# Designing a nanobody against archaeal Gar1, round by round

The target is Gar1, a protein of the H/ACA RNA-protein complex, from a Methanomicrobia archaeon.

Target sequence: MATKGKRLGTVLHVLNDQVIVRSGKLNIKRVLNATVVTAEKQQIGTVYDVFGPVGHPYVSIKVFASVKREELPQMTVFLR

Starting nanobody (VHH), numbered sequentially from its first residue: EVQLVESGGGLVQAGGSLRLSCVASGITLEGHRVAWYRQPPGNERDWVATIIDTLPLYADSVKGRFTVSRDNAKNTLYLQMNSLEPEDTATYYCWDKKERIWGQGTLVTVSS

Predicted structure:
């Protein structure tokens, strides 16, 4: 099943130009490089890596330079 | 040539401790996403811990017992394993995301 519009998870950590989200089960091949958006459909970045447990992986997202990263902690984000 | 070499594995009694090292050559680990994985006998390779910059992340099964760290001066990734259980028996591998390389592994056997 395509993962468009799927809730990815809540931002746990912000590290320089990346954010870390803990997610549910994902199809890694379809998710890598996918665009990540807020609930308001604002694009914040792209999926850079998926790691950790298969059923509850961590997802790191490369955040676009224009995004105010201080606003991202605890925000819920989605796959576009 | 880029290599990751794990060491520090061995036989240890349940409840004991071991410290694994992963020494990199041909690259500098600072700034890289590096991780520990393990492969129990007859099973798939499982994620154990990752360090991103200064942020460590752990599998639930090892959280509170294992500590991942990186010493940039020694170009080495460490895994401190405390309160070892027989279920921790596995070959432990170091992984570098940027170079997409694995080490050769170091065997940890935890006896009951």
């Amino acid at each position: 099943m395509a993962t468009k519009g799927k809730r990815l998870g809540t931002v746990l950590h912000v590290l320089n130009d990346q954010v870390i989200v803990r997610s549910g089960k994902l199809n890694i091949k379809r998710v890598l490089n996918a665009t990540v958006v807020t609930a308001e459909k604002q694009q914040i970045g792209t999926v850079y890596d998926v790691f950790g447990p298969v059923g509850h992986p961590y997802v790191s997202i490369k955040v676009f330079a224009s995004v105010k990263r201080e606003e991202l902690p605890q925000m819920t984000v989605f796959l576009r | 040539e880029v290599q990751l070499v794990e060491s520090g594995g061995g036989l240890v009694q349940a409840g004991g401790s071991l410290r694994l090292s992963c020494v990199a050559s041909g690259i500098t680990l600072e700034g890289h996403r590096v991780a520990w994985y393990r492969q129990p006998p007859g099973n798939e390779r499982d994620w154990v811990a990752t360090i991103i910059d200064t942020l460590p992340l752990y599998a639930d099964s090892v959280k509170g017992r294992f500590t991942v760290s990186r010493d940039n001066a020694k170009n080495t990734l460490y895994l401190q394993m405390n309160s070892l259980e027989p279920e921790d028996t596995a070959t432990y591998y170091c992984w570098d995301k940027k170079e997409r390389i694995w080490g050769q592994g170091t065997l940890v056997t935890v006896s009951s």

All structures and binding outcomes described here are computed estimates; none has been measured.

## CDR1 and CDR2, first look

The first round makes two mutations in the nanobody: E to R at position 30 in CDR1, and E to N at position 99 in CDR3. In the starting design, which is also the first working design, neither glutamate has a steady contact with the target. The pair is predicted to be tolerated, with binding about unchanged, so the working design stays as it is. R30 and N99 find no steady contact either, which fits the idea that both positions sit outside the main interface.

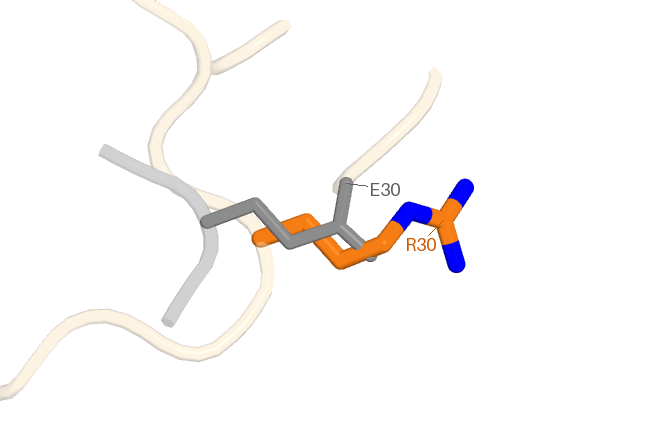
Close-up of E to R at position 30, with the old side chain gray and the new one orange; the target's residues would be blue, but none is close enough to be drawn. These views use one predicted model apiece and draw its polar contacts as dashes; the text follows the consensus of the predictions, so the two can differ.

The second round changes Y to R at position 58 of CDR2. The binder's Y58 only grazes a target residue that happens to share its name, Y58. The swap makes no real difference to predicted binding and is not carried forward. R58 grazes the same target tyrosine, while the binder's I52 loses its packing against the target's I20. A contact this slight probably leaves the side chain little to contribute.

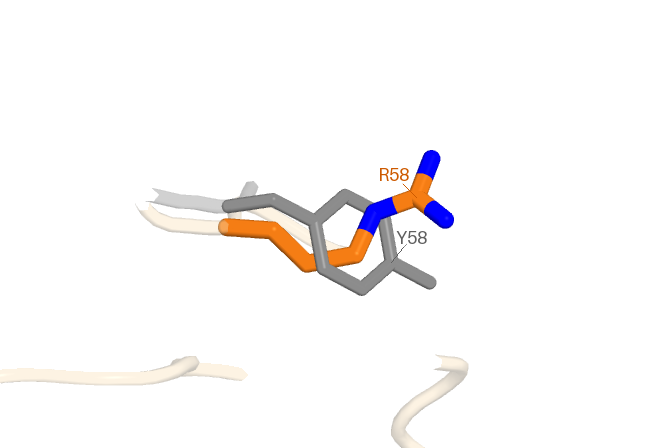
Close-up of Y to R at position 58, where no target residue is close enough to be drawn.

Next comes I to T at position 52, also in CDR2. I52 nestles against three greasy target residues, L15, I20 and F51. The mutation is predicted to destabilize the complex, and the working design keeps isoleucine. The new side chain cannot be placed reliably. Threonine is more polar than isoleucine, which likely makes it a poorer partner for this hydrophobic patch.

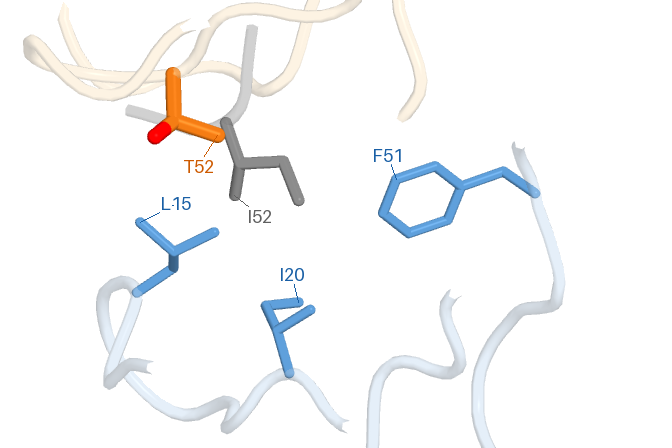
Close-up of I to T at position 52, beside L15, I20 and F51 of the target.

Round four returns to CDR1 with G to K at position 31 and H to D at position 32. Neither original residue has a steady target contact. Together the mutations are predicted to stabilize the complex, and both enter the working design. Yet K31 and D32 gain no steady contacts of their own. Nearby, the binder's R33 gives up hydrogen bonds to Q18 and S60 and packs on F51 instead, while I52 loses I20. These contacts do not explain the gain, nor can it be assigned to either mutation.

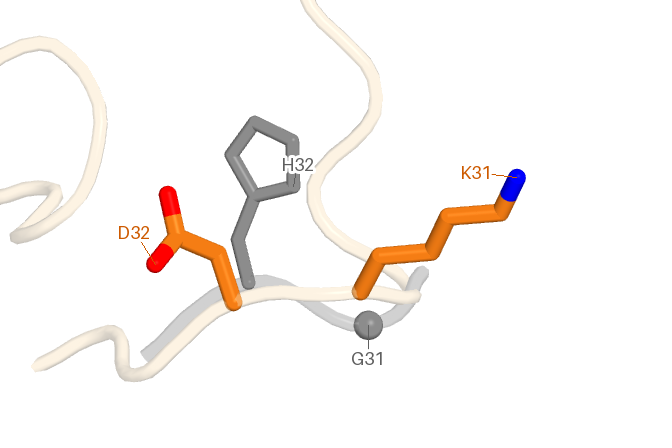
Close-up of G to K at position 31 and H to D at position 32, with no target residue close enough to be drawn.

## CDR2 over the target's hydrophobic strands

The fifth round pairs L to V at position 55 with Y to W at position 58. L55 packs on the target's H13 and L15; the binder's Y58 still only grazes the target's Y58. This combination is predicted to be severely damaging, and the working design is retained. Neither new side chain has a trustworthy placement. Valine is smaller than leucine and may cover H13 and L15 less well, but the round does not separate its effect from that of tryptophan.

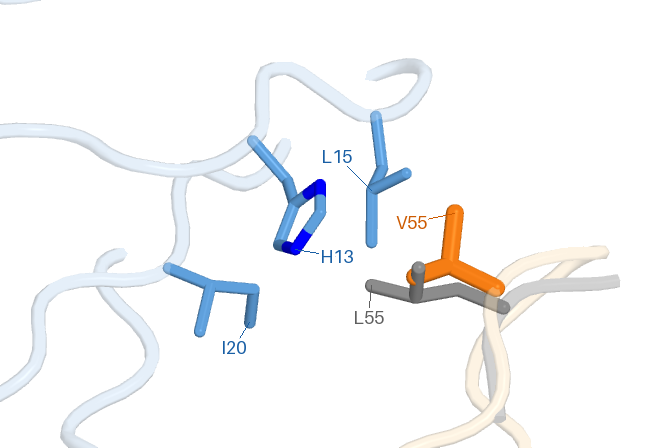
Close-up of L to V at position 55, near H13, L15 and I20 of the target.

Two loops change in round six: R to Y at position 33 in CDR1, and L to R at position 55 in CDR2. R33 forms a salt bridge with the target's D49 and packs on F51, while L55 covers H13 and L15. Predicted binding falls sharply, so neither mutation is kept, and again neither new side chain can be positioned with confidence. A charged arginine is probably a poor match for the greasy surface around L15, though the share of each mutation remains unknown.

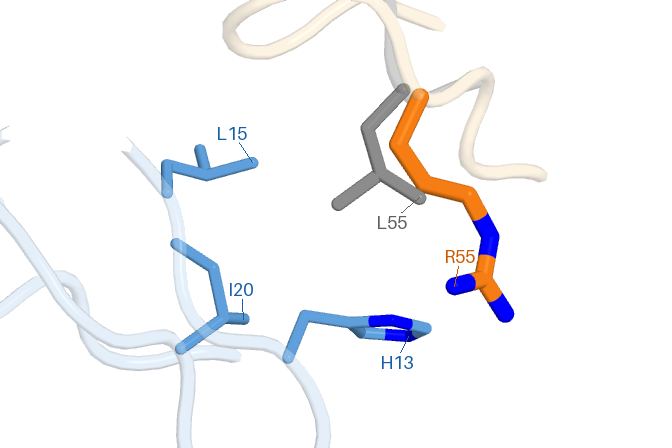
Close-up of L to R at position 55, laid onto the earlier design's pose, near H13, L15 and I20 of the target.

Round seven combines L to I at position 57 with Y to R at position 58. L57 packs on the target's F51 and Y58. The pair is predicted to destabilize the complex, and the working design does not change. On paper the contacts look healthy: I57 keeps both partners and adds I20, R33 regains a hydrogen bond to Q18 and packing on Y48 while losing F51, and the binder's D60 forms a salt bridge with the target's R22. The contacts therefore do not account for the loss. Y58R alone was tolerated in the starting design, which casts some suspicion on L57I, but the background has since changed.

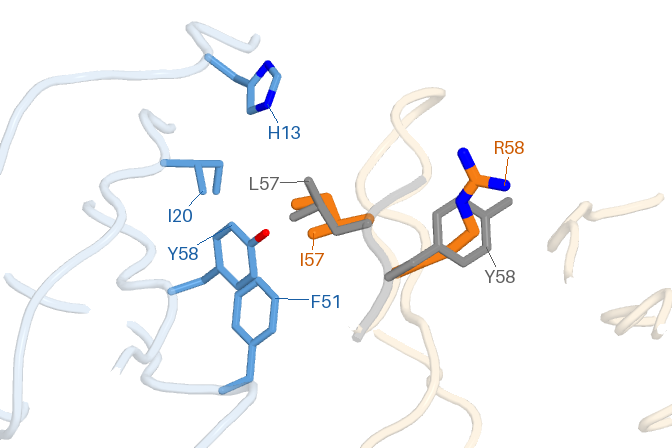
Close-up of L to I at position 57 and Y to R at position 58, with H13, I20, F51 and Y58 of the target.

In the eighth round, I to F at position 52 accompanies L to S at position 57. Here I52 packs on L15 and F51, and L57 on F51 and the target's Y58. The double mutant is predicted to be highly damaging and is set aside, with no reliable position for either new residue. Small, polar serine likely gives up much of the hydrophobic cover that L57 provides, although phenylalanine may also contribute to the loss.

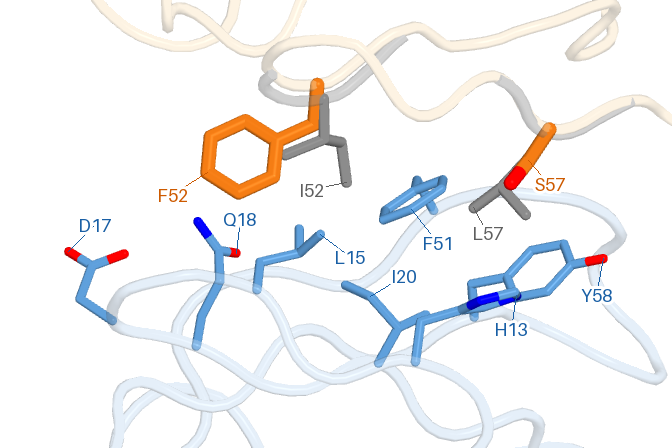
Close-up of I to F at position 52 and L to S at position 57, laid onto the earlier design's pose, with L15, I20, F51 and Y58 among the target residues drawn.

## CDR3 and CDR1 around D49

Round nine turns to CDR3 with K to R at position 97. K97 packs on the target's Y48 and D49 and forms a salt bridge with D49. Though the positive charge is kept, the change is predicted to be unfavorable, and lysine stays. R97 retains the salt bridge and hydrogen-bonds to the backbone of Y48. Meanwhile R33 gains hydrogen bonds to Q18 and S60 and packing on Y48, but loses F51. The contact list does not explain the drop; it shows only that matching the charge is not enough.

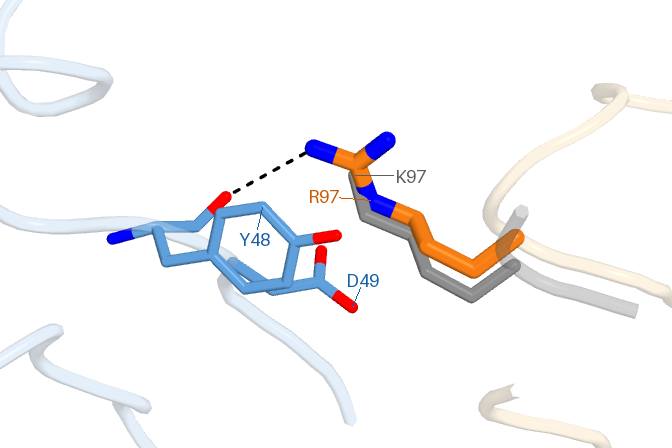
Close-up of K to R at position 97, facing Y48 and D49 of the target.

The tenth round joins V to L at position 34 in CDR1 with K to E at position 98 in CDR3. Neither V34 nor K98 has a steady contact. Together they are predicted to weaken the complex, and the working design stands. L34 remains without contacts, while E98 packs on and hydrogen-bonds to Y48. R33 loses both its salt bridge with D49 and its packing on F51. Placing an acid in the neighborhood of the acidic D49 may be unfavorable, but the effect of V34L is not isolated.

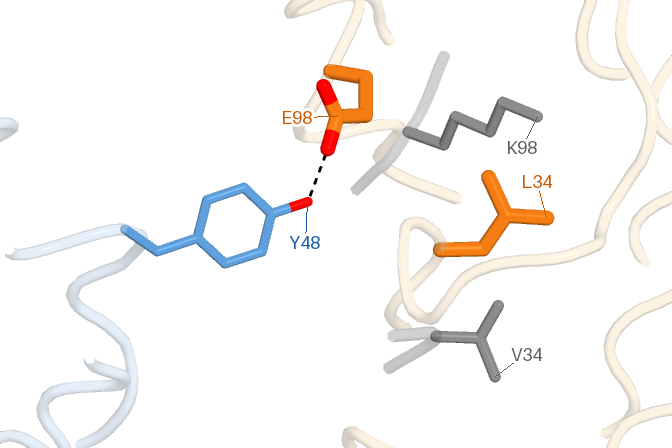
Close-up of V to L at position 34 and K to E at position 98, with Y48 of the target.

Position 33 is next, changing from R to I. As before, R33 pairs with D49 and packs on F51. The mutation is predicted to be severely destabilizing, so arginine remains, and I33 has no dependable placement. One likely reason is that a bulky, greasy side chain is poorly suited to a place beside a charged aspartate.

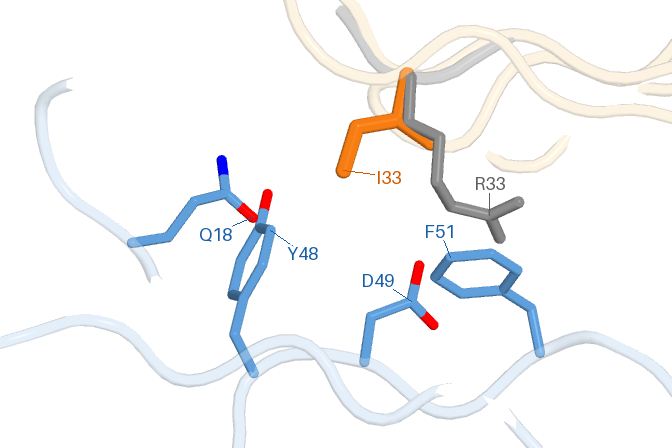
Close-up of R to I at position 33, laid onto the earlier design's pose, with Q18, Y48, D49 and F51 of the target.

Round twelve tests L to I at position 55 together with K to R at position 97. L55 covers H13 and L15, and K97 engages Y48 and D49. The combination is predicted to be strongly damaging and is not adopted; neither new side chain is confidently placed. K97R alone costs less in this same working design, so L55I appears to add to the harm. Isoleucine is as greasy as leucine but branches differently, so shape may matter here.

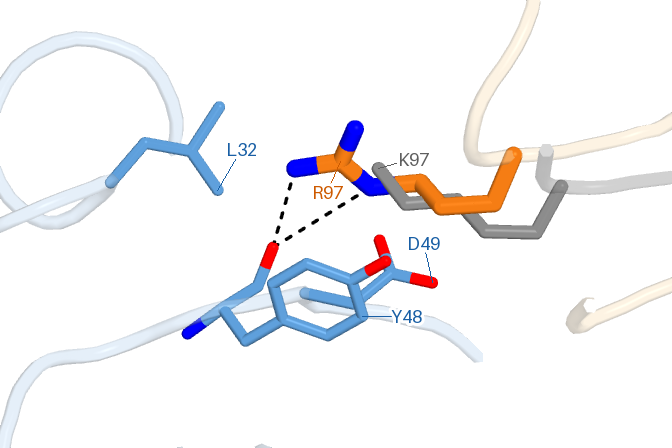
Close-up of K to R at position 97, with Y48 and D49 among the target residues drawn.

## The tip of CDR1

The thirteenth round changes R to G at position 33, removing the side chain that reaches D49 and F51. It is predicted to be advantageous, and G33 joins the working design. Glycine itself makes no steady contact, but its neighbor D32 now forms a salt bridge with the target's K62 and a hydrogen bond from its own backbone to Q18. D32 also sits near D17, a like charge that should not help. The new pairing with K62 plausibly outweighs the lost arginine contacts.

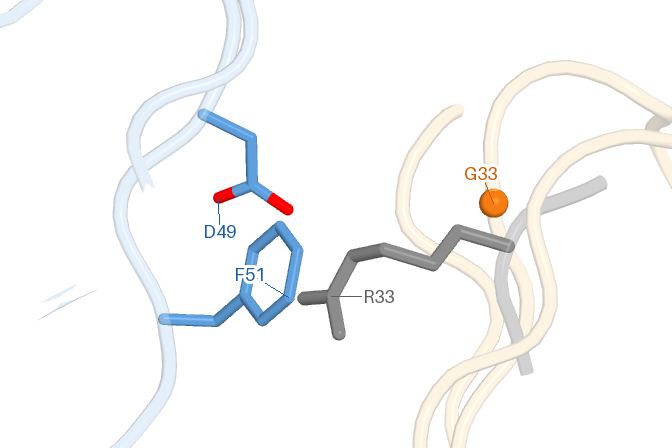
Close-up of R to G at position 33, near D49 and F51 of the target.

Round fourteen makes K to G at position 31 and D to H at position 32, restoring the starting residues at both. K31 only brushes D17. D32 does far more: it bridges to K62, packs on Y48 and hydrogen-bonds to Q18 through both backbone and side chain, despite lying near D17. Predicted binding collapses, and K31 and D32 stay. Neither replacement is reliably placed. Histidine cannot supply aspartate's negative charge to K62, a likely part of the loss, though the two mutations are not separated.

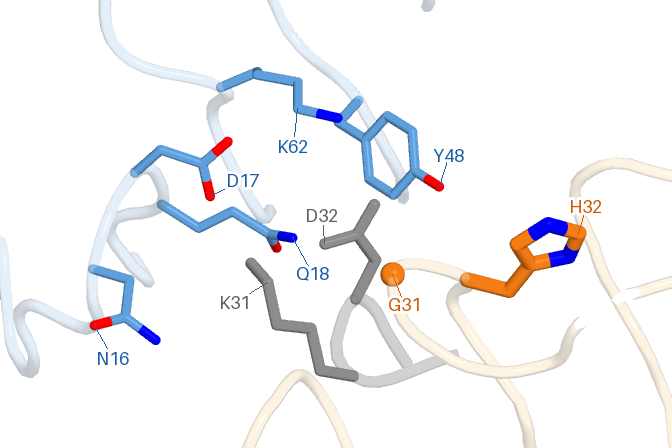
Close-up of K to G at position 31 and D to H at position 32, with D17, Q18, Y48 and K62 among the target residues drawn.

## CDR2 at position 57

The fifteenth round brings L to Y at position 57, along with E to N at position 99 in CDR3. L57 packs on F51 and the target's Y58, while E99 touches nothing steadily. The pair is predicted to stabilize the complex, and both mutations are carried forward. Y57 keeps the old contacts, adds packing on H13 and I20, and hydrogen-bonds to H13. N99 still has no steady contact, and D32 loses one of its hydrogen bonds to Q18. The broader contact of the aromatic ring is the likelier source of the gain, but N99 is not ruled out.

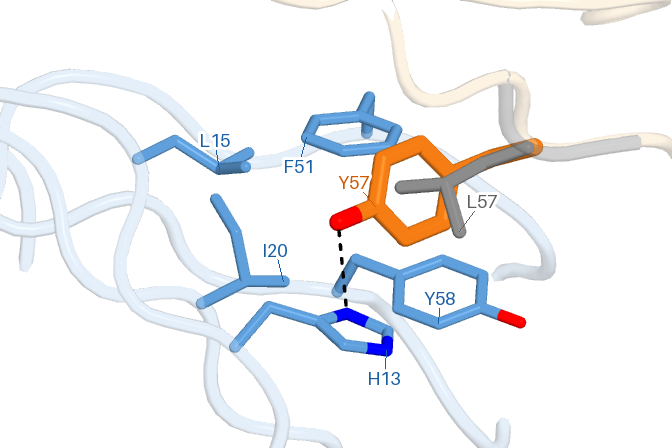
Close-up of L to Y at position 57, surrounded by H13, L15, I20, F51 and Y58 of the target.

Round sixteen trims that residue, Y to F at position 57, which removes only the hydroxyl group. Predicted binding is essentially level, and the working design keeps tyrosine. F57 packs on the same four residues, H13, I20, F51 and Y58, without the hydrogen bond to H13. Elsewhere D32 moves out of D17's vicinity and stops packing on Y48. The aromatic ring seems to matter more than the hydroxyl.

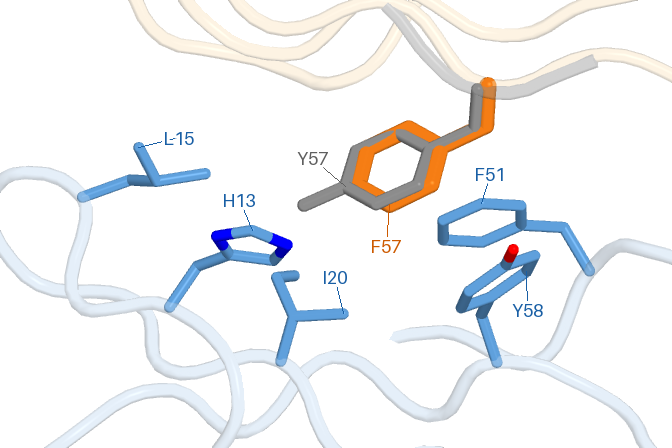
Close-up of Y to F at position 57, with H13, L15, I20, F51 and Y58 of the target.

## CDR3 opposite Y48 and D49, and the end of CDR1

Round seventeen reverses a charge: K to E at position 97. K97 packs on Y48 and D49, hydrogen-bonds to the backbone of Y48 and forms a salt bridge with D49. The mutation is predicted to be severely damaging, and lysine is retained. E97 has no dependable placement. An acid here would face the acidic D49, so repulsion probably replaces attraction.

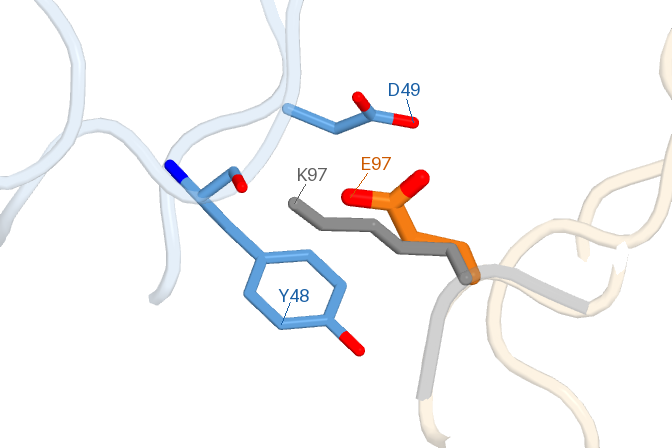
Close-up of K to E at position 97, laid onto the earlier design's pose, with Y48 and D49 of the target.

The eighteenth round mutates K to S at position 97 and K to E at position 98. K97 holds the contacts just described, while K98 merely skims Y48. The outcome is a large predicted loss, and both lysines stay. S97 still packs on Y48 and D49 and hydrogen-bonds to D49; E98 hydrogen-bonds to Y48 and forms a salt bridge with K62. D32 no longer packs on Y48 or lies near D17. Uncharged serine cannot replace the salt bridge to D49, which may weigh heavily, but the contribution of E98 is unresolved.

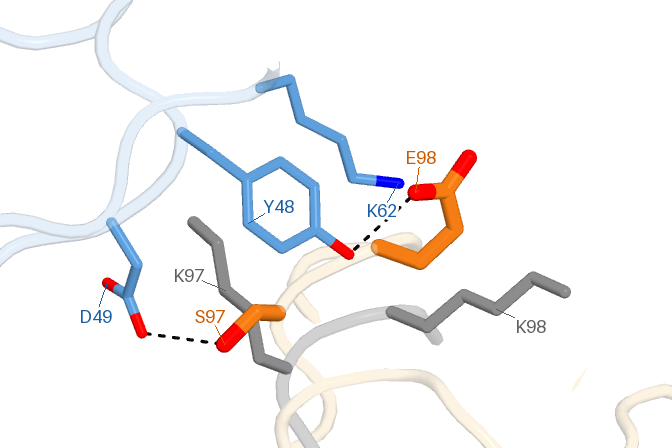
Close-up of K to S at position 97 and K to E at position 98, with Y48, D49 and K62 of the target.

Round nineteen returns to CDR1 with V to N at position 34. V34 has no steady contact with the target. The mutation is predicted to be advantageous and enters the working design. N34 makes no steady contact either, and no other contact changes, so the interface offers no explanation for the gain.

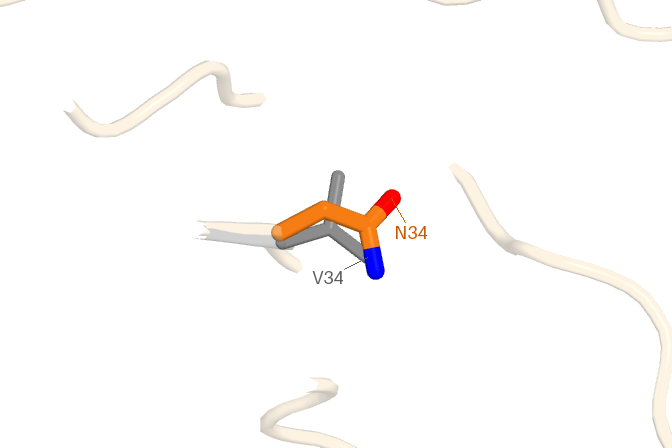
Close-up of V to N at position 34, with no target residue close enough to be drawn.

This last working design is the best of the series, and it is predicted to bind far better than the starting nanobody. It carries K31, D32, G33, N34, Y57 and N99.

Final design: EVQLVESGGGLVQAGGSLRLSCVASGITLEKDGNAWYRQPPGNERDWVATIIDTLPYYADSVKGRFTVSRDNAKNTLYLQMNSLEPEDTATYYCWDKKNRIWGQGTLVTVSS

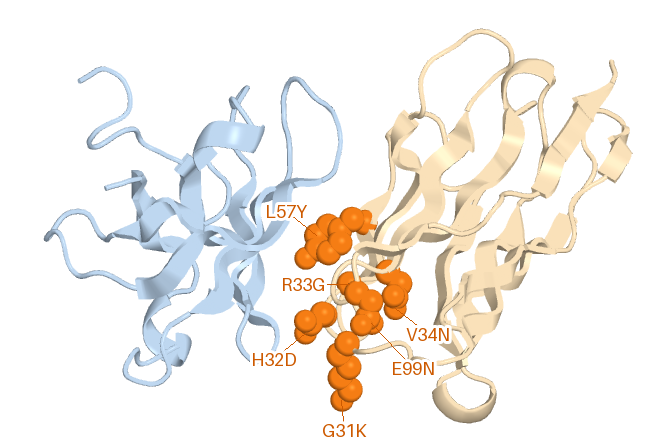
The whole final complex, with the target pale blue, the binder pale orange and the side chains that differ from the start shown as orange spheres.

## What this target wants from a binder

The predictions favor a hydrophobic CDR2 set against the target's H13, L15, I20, F51 and Y58. Position 52 suits isoleucine; threonine is worse there. Position 55 favors leucine: valine, isoleucine and arginine all appear in strongly damaging combinations, though none was tested alone. Position 57 favors a large aromatic residue, with tyrosine and phenylalanine about equal, while small, polar serine appears in a heavily penalized pair. W47 and T50 also pack on this surface, but were never varied.

Around that patch, charge matters. Position 97 favors lysine opposite D49; arginine is worse and glutamate far worse. Acid at position 98 is best avoided, with the caution that it was only tried alongside other mutations. In CDR1, aspartate at position 32 can pair with K62, and glycine at position 33 is preferred over arginine, while isoleucine there is very damaging. Asparagine at position 34 also helps in the predictions, for reasons the contacts do not reveal. Positions 30, 58 and 99 appear more forgiving, at least for the changes tolerated here, and are reasonable places to vary when the core contacts must be left alone.